The target was a toprim domain-containing protein from Bacteroides, or possibly just one domain of it: MDRRQSSVLVFEGFMDYLSYLALKKGQAVPDCVVLNSVANLPKAVDILRSYGQVCCFLDNDEAGRKAVEDIGRQCEKVIDKAVHYLPHKDLNEFLQERIKSSLADRTKLGQACG

The starting design was a 64-residue minibinder: PKVYNIGYKIPNPEEKTLEELAQEVLEDDISKNKNISPEQRRRFFKMLEELVKQGVIKIIPASQ

Predicted complex (target, then binder):
């Protein structure tokens, strides 16, 4: 197996990476790159090119969208995953809302009609 | 699976206790998001505890 048939995930911050791990609940995850600012993208390009596709989990703002475009110019296959957590700004905000909603649902299930 | 941490100064989680890792990640993220509530911080800490208990993230055990 070579890396060209595997995915790499790209995160803007380490908190986003940790949030992804929490959402996966211990399931196996692909290799990941944490940029710690989209300004560091040039340092990551060679790593990203070694994979078959790049899945971006960047912020839902201008800088994040521009970074996806930059990656797309330098890598053959780029998938923007930020649409999965709209309208939230980032993956951690999405996770926080899911945890809050899940706790509310459990409370309502405890009141379930009989 | 490999994690490439580009330009981030925080050492690998394996060099941190749970509290140290949470503090450093929250402090770095606070510089970007000024308004993290105490409730959000508590949930984030609980999330990290779950990841460690499940073996998803490895840290050093509390020593003192």
């Amino acid at each position: 197996m070579d890396r060209r048939q595997s995915s790499v995930l790209v995160f803007e911050g380490f908190m986003d990476y940790l949030s992804y791990l929490a959402l996966k609940k211990g399931q196996a995850v692909p290799d990941c790159v944490v940029l710690n600012s989209v300004a560091n993208l040039p340092k990551a390009v060679d790593i990203l090119r070694s994979y078959g596709q790049v899945c971006c989990f960047l912020d839902n703002d201008e800088a994040g969208r521009k970074a996806v475009e930059d990656i797309g110019r330098q890598c053959e296959k780029v998938i923007d995953k930020a649409v999965h957590y709209l309208p939230h700004k980032d993956l951690n905000e999405f996770l926080q809302e899911r945890i809050k909603s899940s706790l509310a649902d459990r409370t309502k299930l405890g009141q379930a009609c009989g | 699976p490999k994690v490439y941490n580009i330009g981030y100064k925080i050492p690998n989680p394996e060099e941190k206790t749970l509290e140290e890792l949470a503090q450093e990640v929250l402090e770095d993220d606070i510089s970007k998001n000024k308004n993290i509530s105490p409730e959000q911080r508590r949930r984030f800490f609980k999330m990290l505890e779950e990841l460690v208990k499940q073996g998803v993230i490895k840290i050093i055990p509390a020593s003192q």

The site had two parts. The target's C32–V34 strand paired with the binder's first strand, flanked by target D31, N36, K43 and I47. Next to it, the binder's two helices lay across a largely hydrophobic helical surface formed by target F14, M15, Y17, L18, L21 and A22, reaching toward L95 and Q96. Each variant was built on the best design so far, called the template, and compared with it. All structures and effects described here came from a prediction model, and real binding may differ.

For Y4I, the predicted affinity came out flat. In the binder's first strand, isoleucine kept tyrosine's backbone hydrogen bonds to target C32 and V34 and its packing on I47, but no longer reached V33. Small contacts came and went elsewhere. The aromatic ring seemed dispensable, and the starting design remained the template.

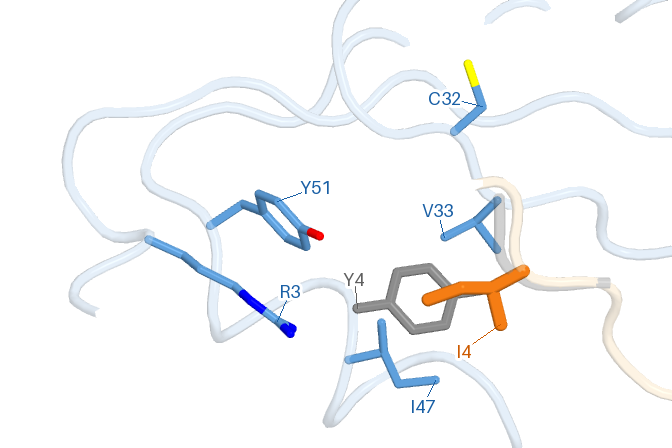
Y4I beside target C32, V33 and I47, with the old side chain gray, the new one orange and target residues blue. Throughout, dashed lines are the polar contacts of just the one model drawn; the discussion ignores those that don't recur across predictions.

Of the template and the K2A variant, the better predicted binder was the template. Binder K2 had rested against target D31 and made backbone hydrogen bonds to D31 and C32. Alanine can make the same backbone bonds, so the loss of a long side chain may have mattered, though the variant could not be placed reliably enough to check.

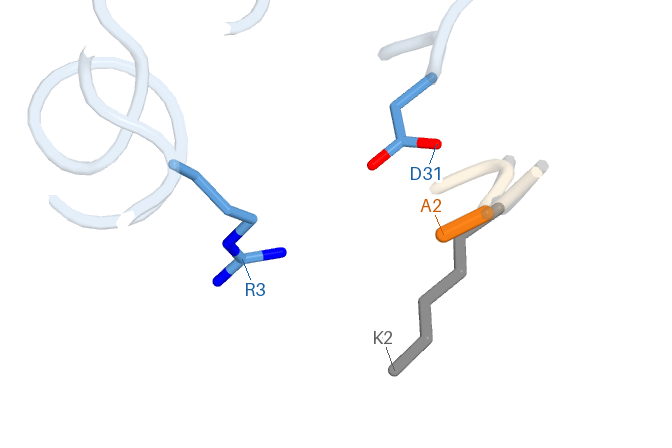
K2A near target R3 and D31.

With V56W, the predicted affinity fell. Binder V56 sat in a loop touching target L21. Tryptophan may have been too bulky there, but the model settled on no clear arrangement of the two proteins.

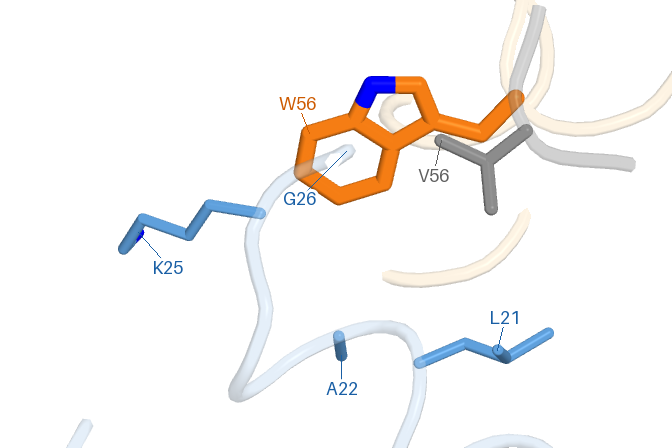
V56W laid onto the template's pose, near target L21, A22 and K25.

Y4L/M47F was predicted to disfavor binding. Besides changing the strand residue next to target I47, it replaced a flexible methionine in the binder's second helix that had nestled among target L18, S19, A22 and L95. A rigid ring might fit there less easily, but the complex was too uncertain to blame either mutation.

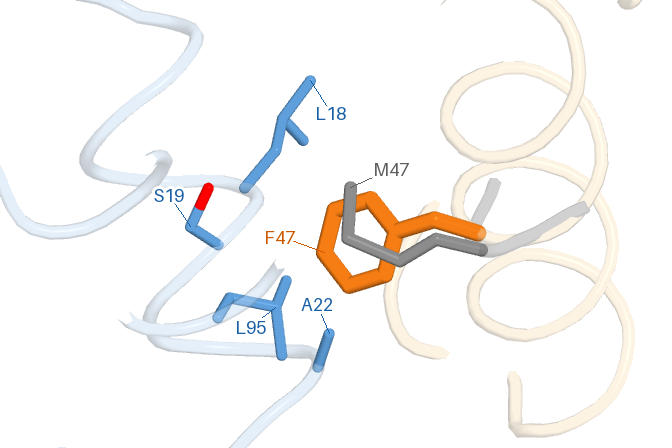
M47F laid onto the template's pose, among target L18, S19, A22 and L95.

Introducing Y4K/F44Y/I57K decreased the predicted affinity. All three binder positions had made hydrophobic contacts: Y4 with target V33 and I47, F44 with M15 and L18, and I57 with L18. Putting charges and a hydroxyl against such surfaces is usually costly, although no dependable structure emerged to show it.

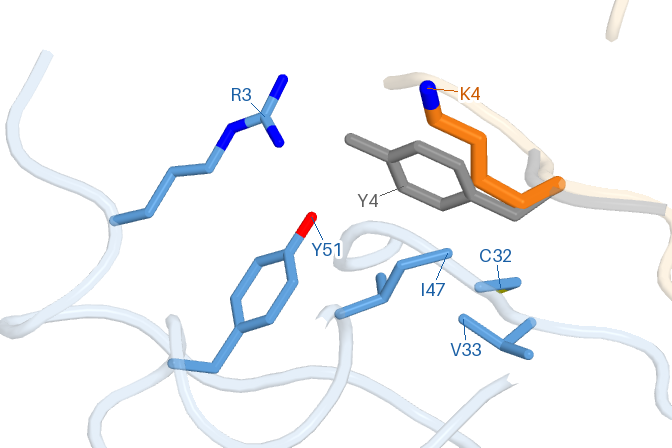
Y4K beside target C32, V33 and I47.

For Y8T/F44Y, the affinity prediction pointed down. Binder Y8, in a loop, had only grazed target N36, whereas F44 lay on M15 and L18. That made the added hydroxyl at 44 a suspect, but the binder's placement was unresolved and the two mutations could not be separated.

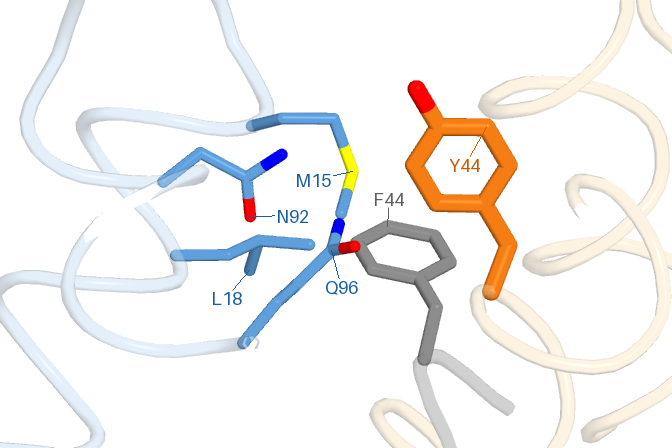
F44Y near target M15, L18, N92 and Q96.

Between the template and Y4L/L26F, the model preferred the template as a binder. L26, in the binder's first helix, had leaned on target M15. Phenylalanine adds bulk there, and leucine at 4 generally suits a strand less well than tyrosine. With no trustworthy geometry, both explanations remained guesses.

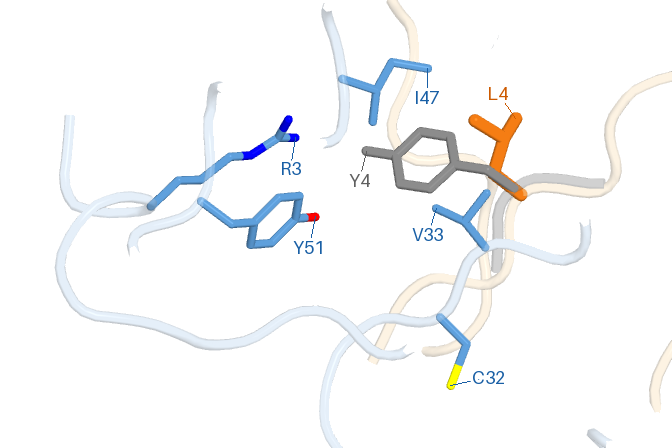
Y4L beside target C32, V33 and I47.

With Q40E/R43A/M47L, the expected affinity dropped. In the binder's second helix, Q40 and R43 had hydrogen bonded to target Q96, R43 had also touched I99, and M47 had covered the patch around L18. Alanine cannot supply arginine's side-chain contacts, but the model gave no firm picture of what was actually lost.

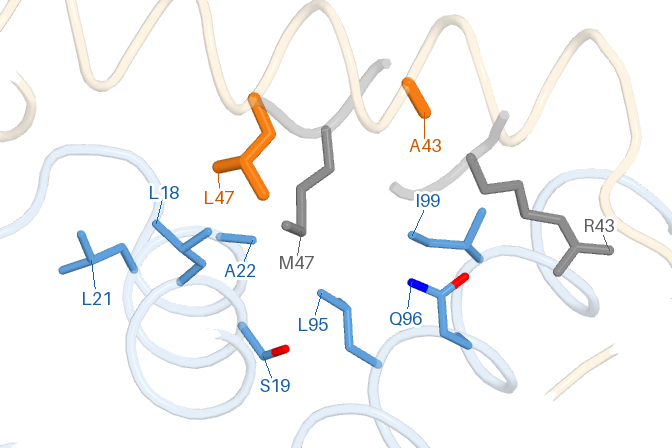
M47L and R43A near target L18, A22, Q96 and I99.

L51Y/Q54M worked against binding in the prediction. Toward the end of the binder's second helix, L51 had sat against target L21 and A22, while Q54 had just brushed K25 and G26. Tyrosine may have been awkward in the leucine's place, though the variant's position on the target was left in doubt.

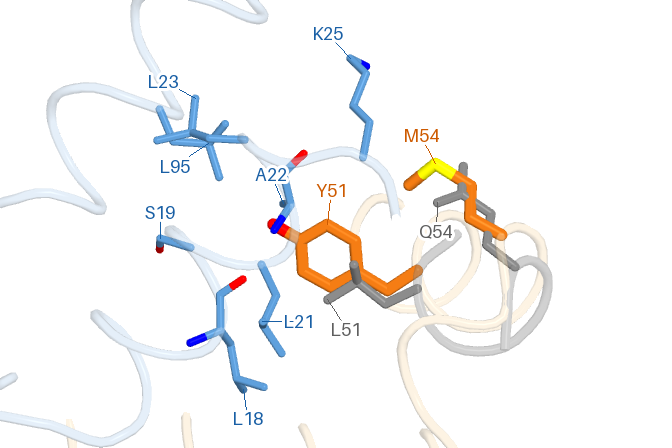
L51Y and Q54M laid onto the template's pose, near target L21, A22 and K25.

Introducing V3W/I6W lowered the computed affinity. Binder V3 had touched target Y17, and I6 had paired with V34 while fitting against L35, K43 and A44. Two tryptophans could well have crowded the strand pairing, but no convincing complex was obtained.

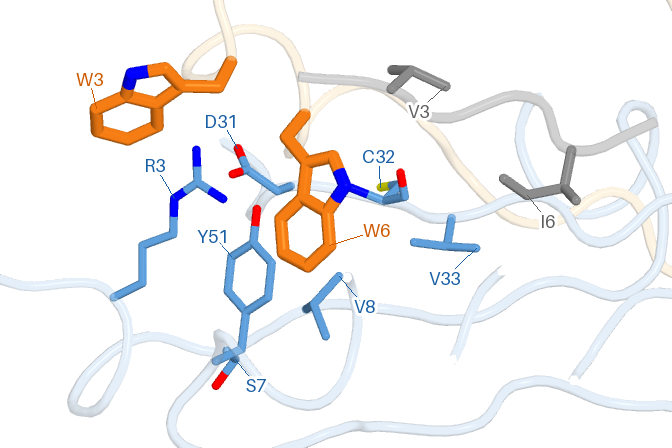
I6W and V3W laid onto the template's pose, near target D31, C32 and V33.

For V3A/R43K, the predicted affinity went down. Alanine offered less surface to target Y17, and lysine lacked the guanidinium group of the arginine that had bonded to target Q96. Either could have mattered, and the modelled complex was too ambiguous to tell.

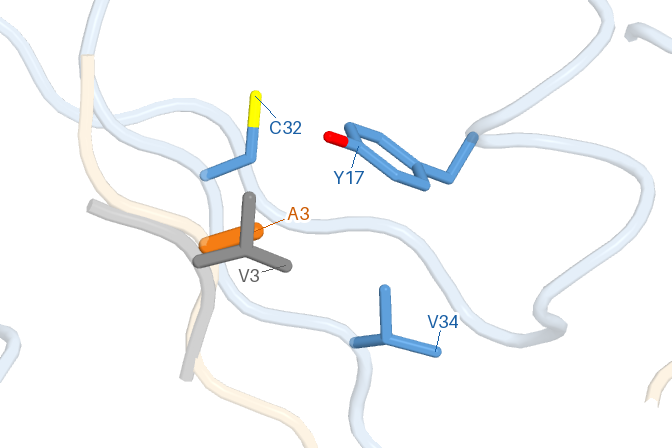
V3A near target Y17, C32 and V34.

Of the template and D29E/Q54H, the template was expected to bind better. Binder D29, in the first helix, had lain against target M15, and Q54 was at the fringe of the site. The variant had no well-defined binding position, and the old contacts did not explain why such modest changes hurt.

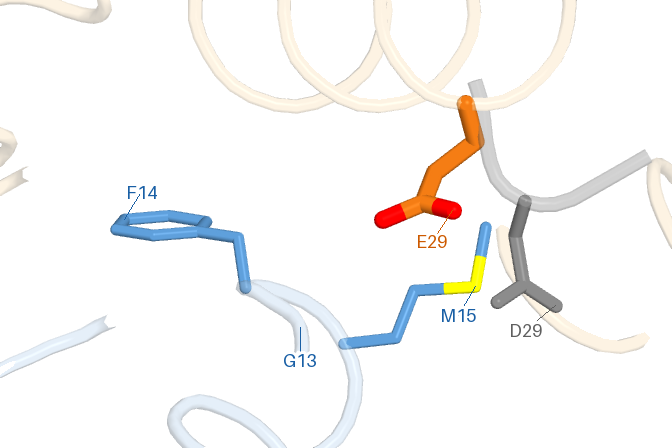
D29E near target G13, F14 and M15.

With N5L, the predicted affinity rose sharply. In the binder's first strand, asparagine had touched target F14 and hydrogen bonded to N36. Leucine gave up that bond and packed against both F14 and V34, suggesting that this spot suited a hydrophobic side chain better than an amide.

The binder also shifted on the target. Its V25 and L26 reached target F14 and its V3 met C32, while binder P1 left V29, P13 left F14, and I6 lost a backbone bond to N36. The N5L variant became the template.

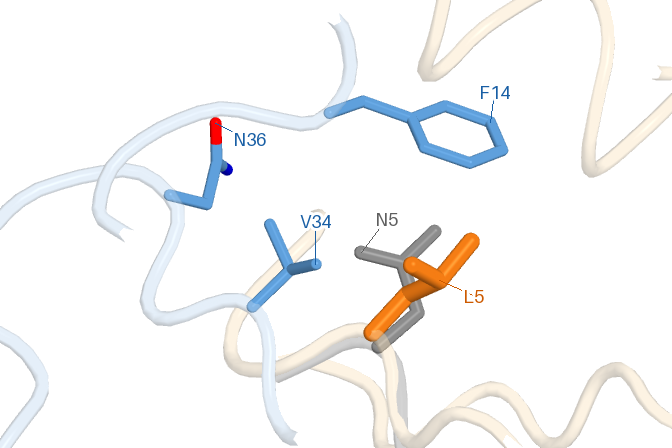
N5L among target F14, V34 and N36.

K2R/A62D had a roughly neutral influence on predicted binding. Binder R2 kept the backbone bonds to target D31 and C32 but no longer rested against D31. Near the binder's C terminus, D62 formed a salt bridge with target K43, which alanine had hardly touched, while binder D29 lost contact with M15. An exposed salt bridge competes with water and may have added little. Neither mutation was kept.

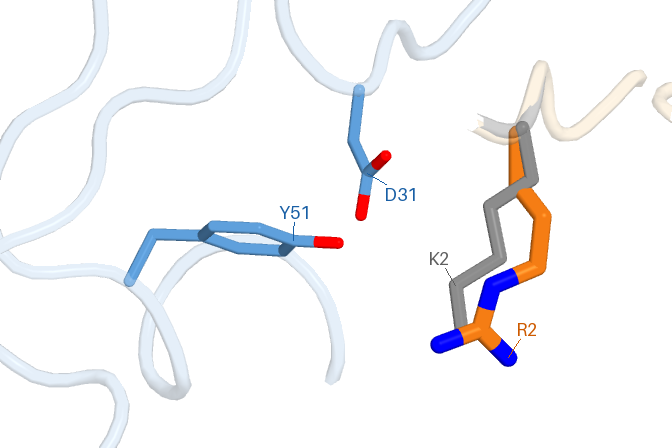
K2R near target D31 and Y51.

Introducing K2R/Y4I increased the predicted affinity. This time binder R2 both packed against target D31 and formed a salt bridge with it, despite lying near the like charge of target R3. Binder I4 again kept the strand pairing and the I47 contact without reaching V33, and I6 stopped packing on V34.

Both mutations had appeared in neutral variants, but neither was tested alone on this template, so the credit belonged to the pair. Both were carried forward.

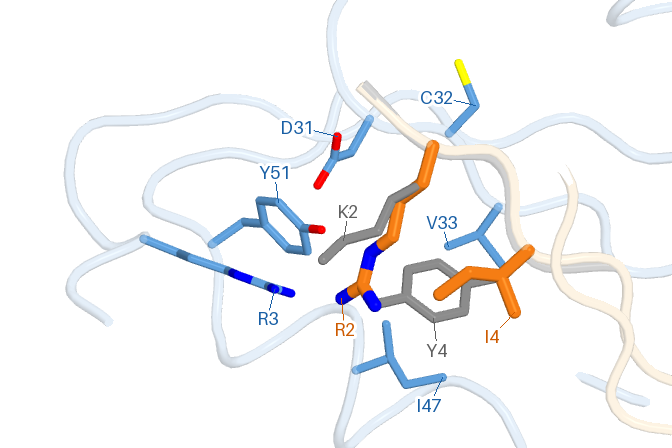
K2R and Y4I beside target R3, D31, C32, V33 and I47.

For P1Q/R2M/Q40V, the affinity prediction pointed up. Binder M2 kept the backbone bonds and the packing on target D31, shedding both the salt bridge and the nearby repulsion from target R3. Position 2 therefore seemed to need length more than charge.

Binder Q1 skimmed target V29–D31 as proline had, and V40 only grazed the region around Q96, as Q40 had in the template. Elsewhere, binder S37 gained a backbone bond to target Q96 and F44 reached S19. The mutations' separate shares were unknown, and all three entered the template.

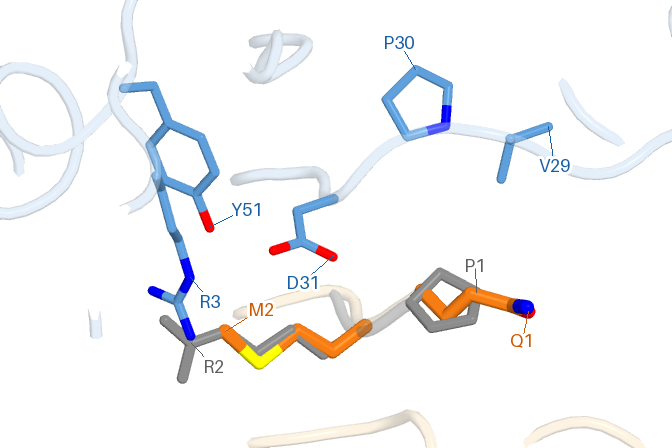
R2M and P1Q near target R3, V29, P30 and D31.

Of the template and G7R/D29F/F44Y, the template was by far the better predicted binder. Binder R7 kept glycine's backbone bond to target N36 and reached N40 and K43, but put a positive charge beside that lysine. Binder F29 lay on target F14 and M15 without the hydrogen bonds that aspartate had made to their backbone.

Binder Y44 added hydrogen bonds to target S19 and N92, while Y8 and L26 lost their contacts with F14. Repulsion and the missing bonds from D29 plausibly outweighed the additions, though no mutation was isolated.

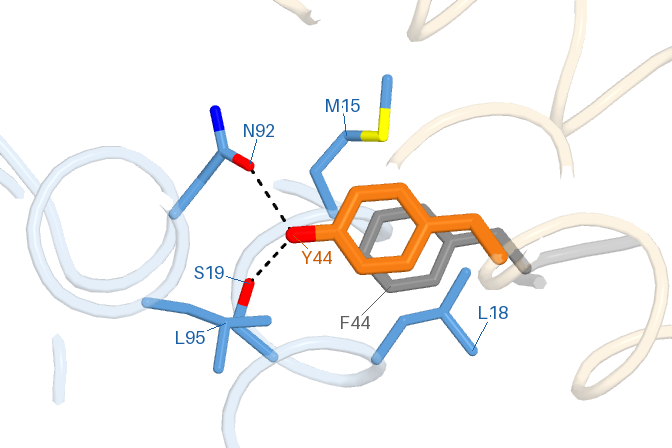
F44Y among target M15, L18, S19, N92 and L95.

With V3Y/D28H/K32Y, the predicted affinity fell steeply. The strand pairing slipped by one residue: binder Y3 left valine's place against target Y17 and C32 and took over position 4's backbone bonds to C32 and V34, packing on V33 and I47. Binder Q1 replaced M2 in pairing with C32, and M2 turned toward target F14 and Y17.

In the first helix, neither H28 nor Y32 held a lasting contact, so the hydrogen bond from binder K32 to target N36 was gone. The slip was a likely cause of the decline, perhaps because tyrosine did not fit the valine's space.

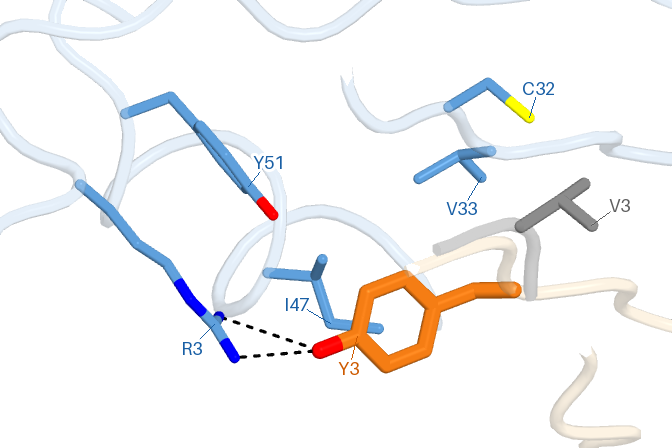
V3Y near target R3, C32, V33 and I47, with the template laid onto the variant's pose.

I6M/M47V/L51Y strongly disfavored binding in the model. Binder M6 kept isoleucine's contacts and extended to target L35 and N40. The shorter V47 still touched target L21 and A22 but no longer reached L18. Binder Y51 stayed on L21 and bonded to the backbone of G26, leaving Y17.

Binder R43 also ended up near the like charge of target R106, and S37 lost its bond to Q96. Thinner coverage of the hydrophobic helix may have been the main cost, although the mutations were only tested together.

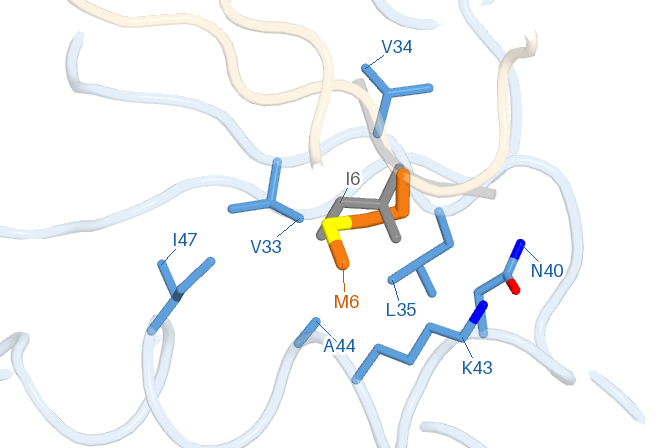
I6M among target V33, L35, N40, K43 and A44.

The best design overall was the P1Q/R2M/Q40V variant, which differed from the start by P1Q/K2M/Y4I/N5L/Q40V. It had a confidently modelled interface and was predicted to bind far better than the starting design.

Its sequence was: QMVILIGYKIPNPEEKTLEELAQEVLEDDISKNKNISPEVRRRFFKMLEELVKQGVIKIIPASQ

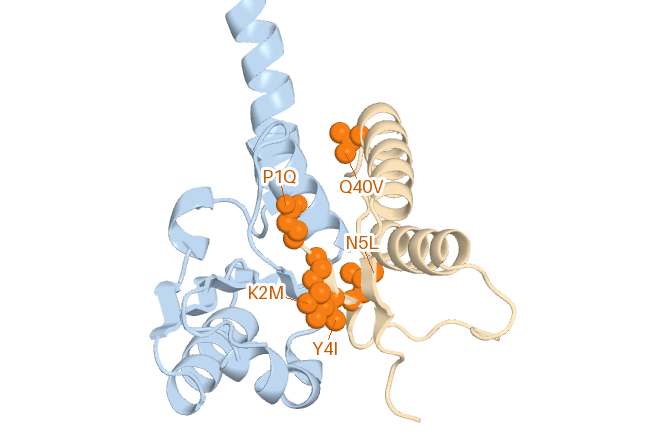
The final complex, with the target pale blue, the binder pale orange and the side chains that differ from the start as orange spheres.

For this target, the predictions favored a binder strand paired with target C32–V34 through binder positions 2, 4 and 6. The clearest preference was leucine over asparagine at binder position 5, against target F14 and V34. The best design also had a long side chain at 2 along target D31, a compact valine at 3 against Y17, and isoleucines at 4 and 6 facing I47 and A44.

Beside the strand, the predictions favored hydrophobic cover for the target's F14–A22 surface, supplied by binder V25, L26, F44, M47, L48 and L51. Polar contacts completed the interface, with binder D29 bonding to the backbone of target F14 and M15, and binder K32 to target N36.

The model disfavored alanine at binder position 2 and tryptophan at 56. More tentatively, since these changes came in groups, it argued against large aromatics at 3 and 6, tyrosine at 44 or 51, replacing D29 or M47, and a positive charge beside target K43. New salt bridges and hydrogen bonds did not reliably raise the predicted affinity, whereas a well-placed hydrophobic side chain against target F14 and V34 did.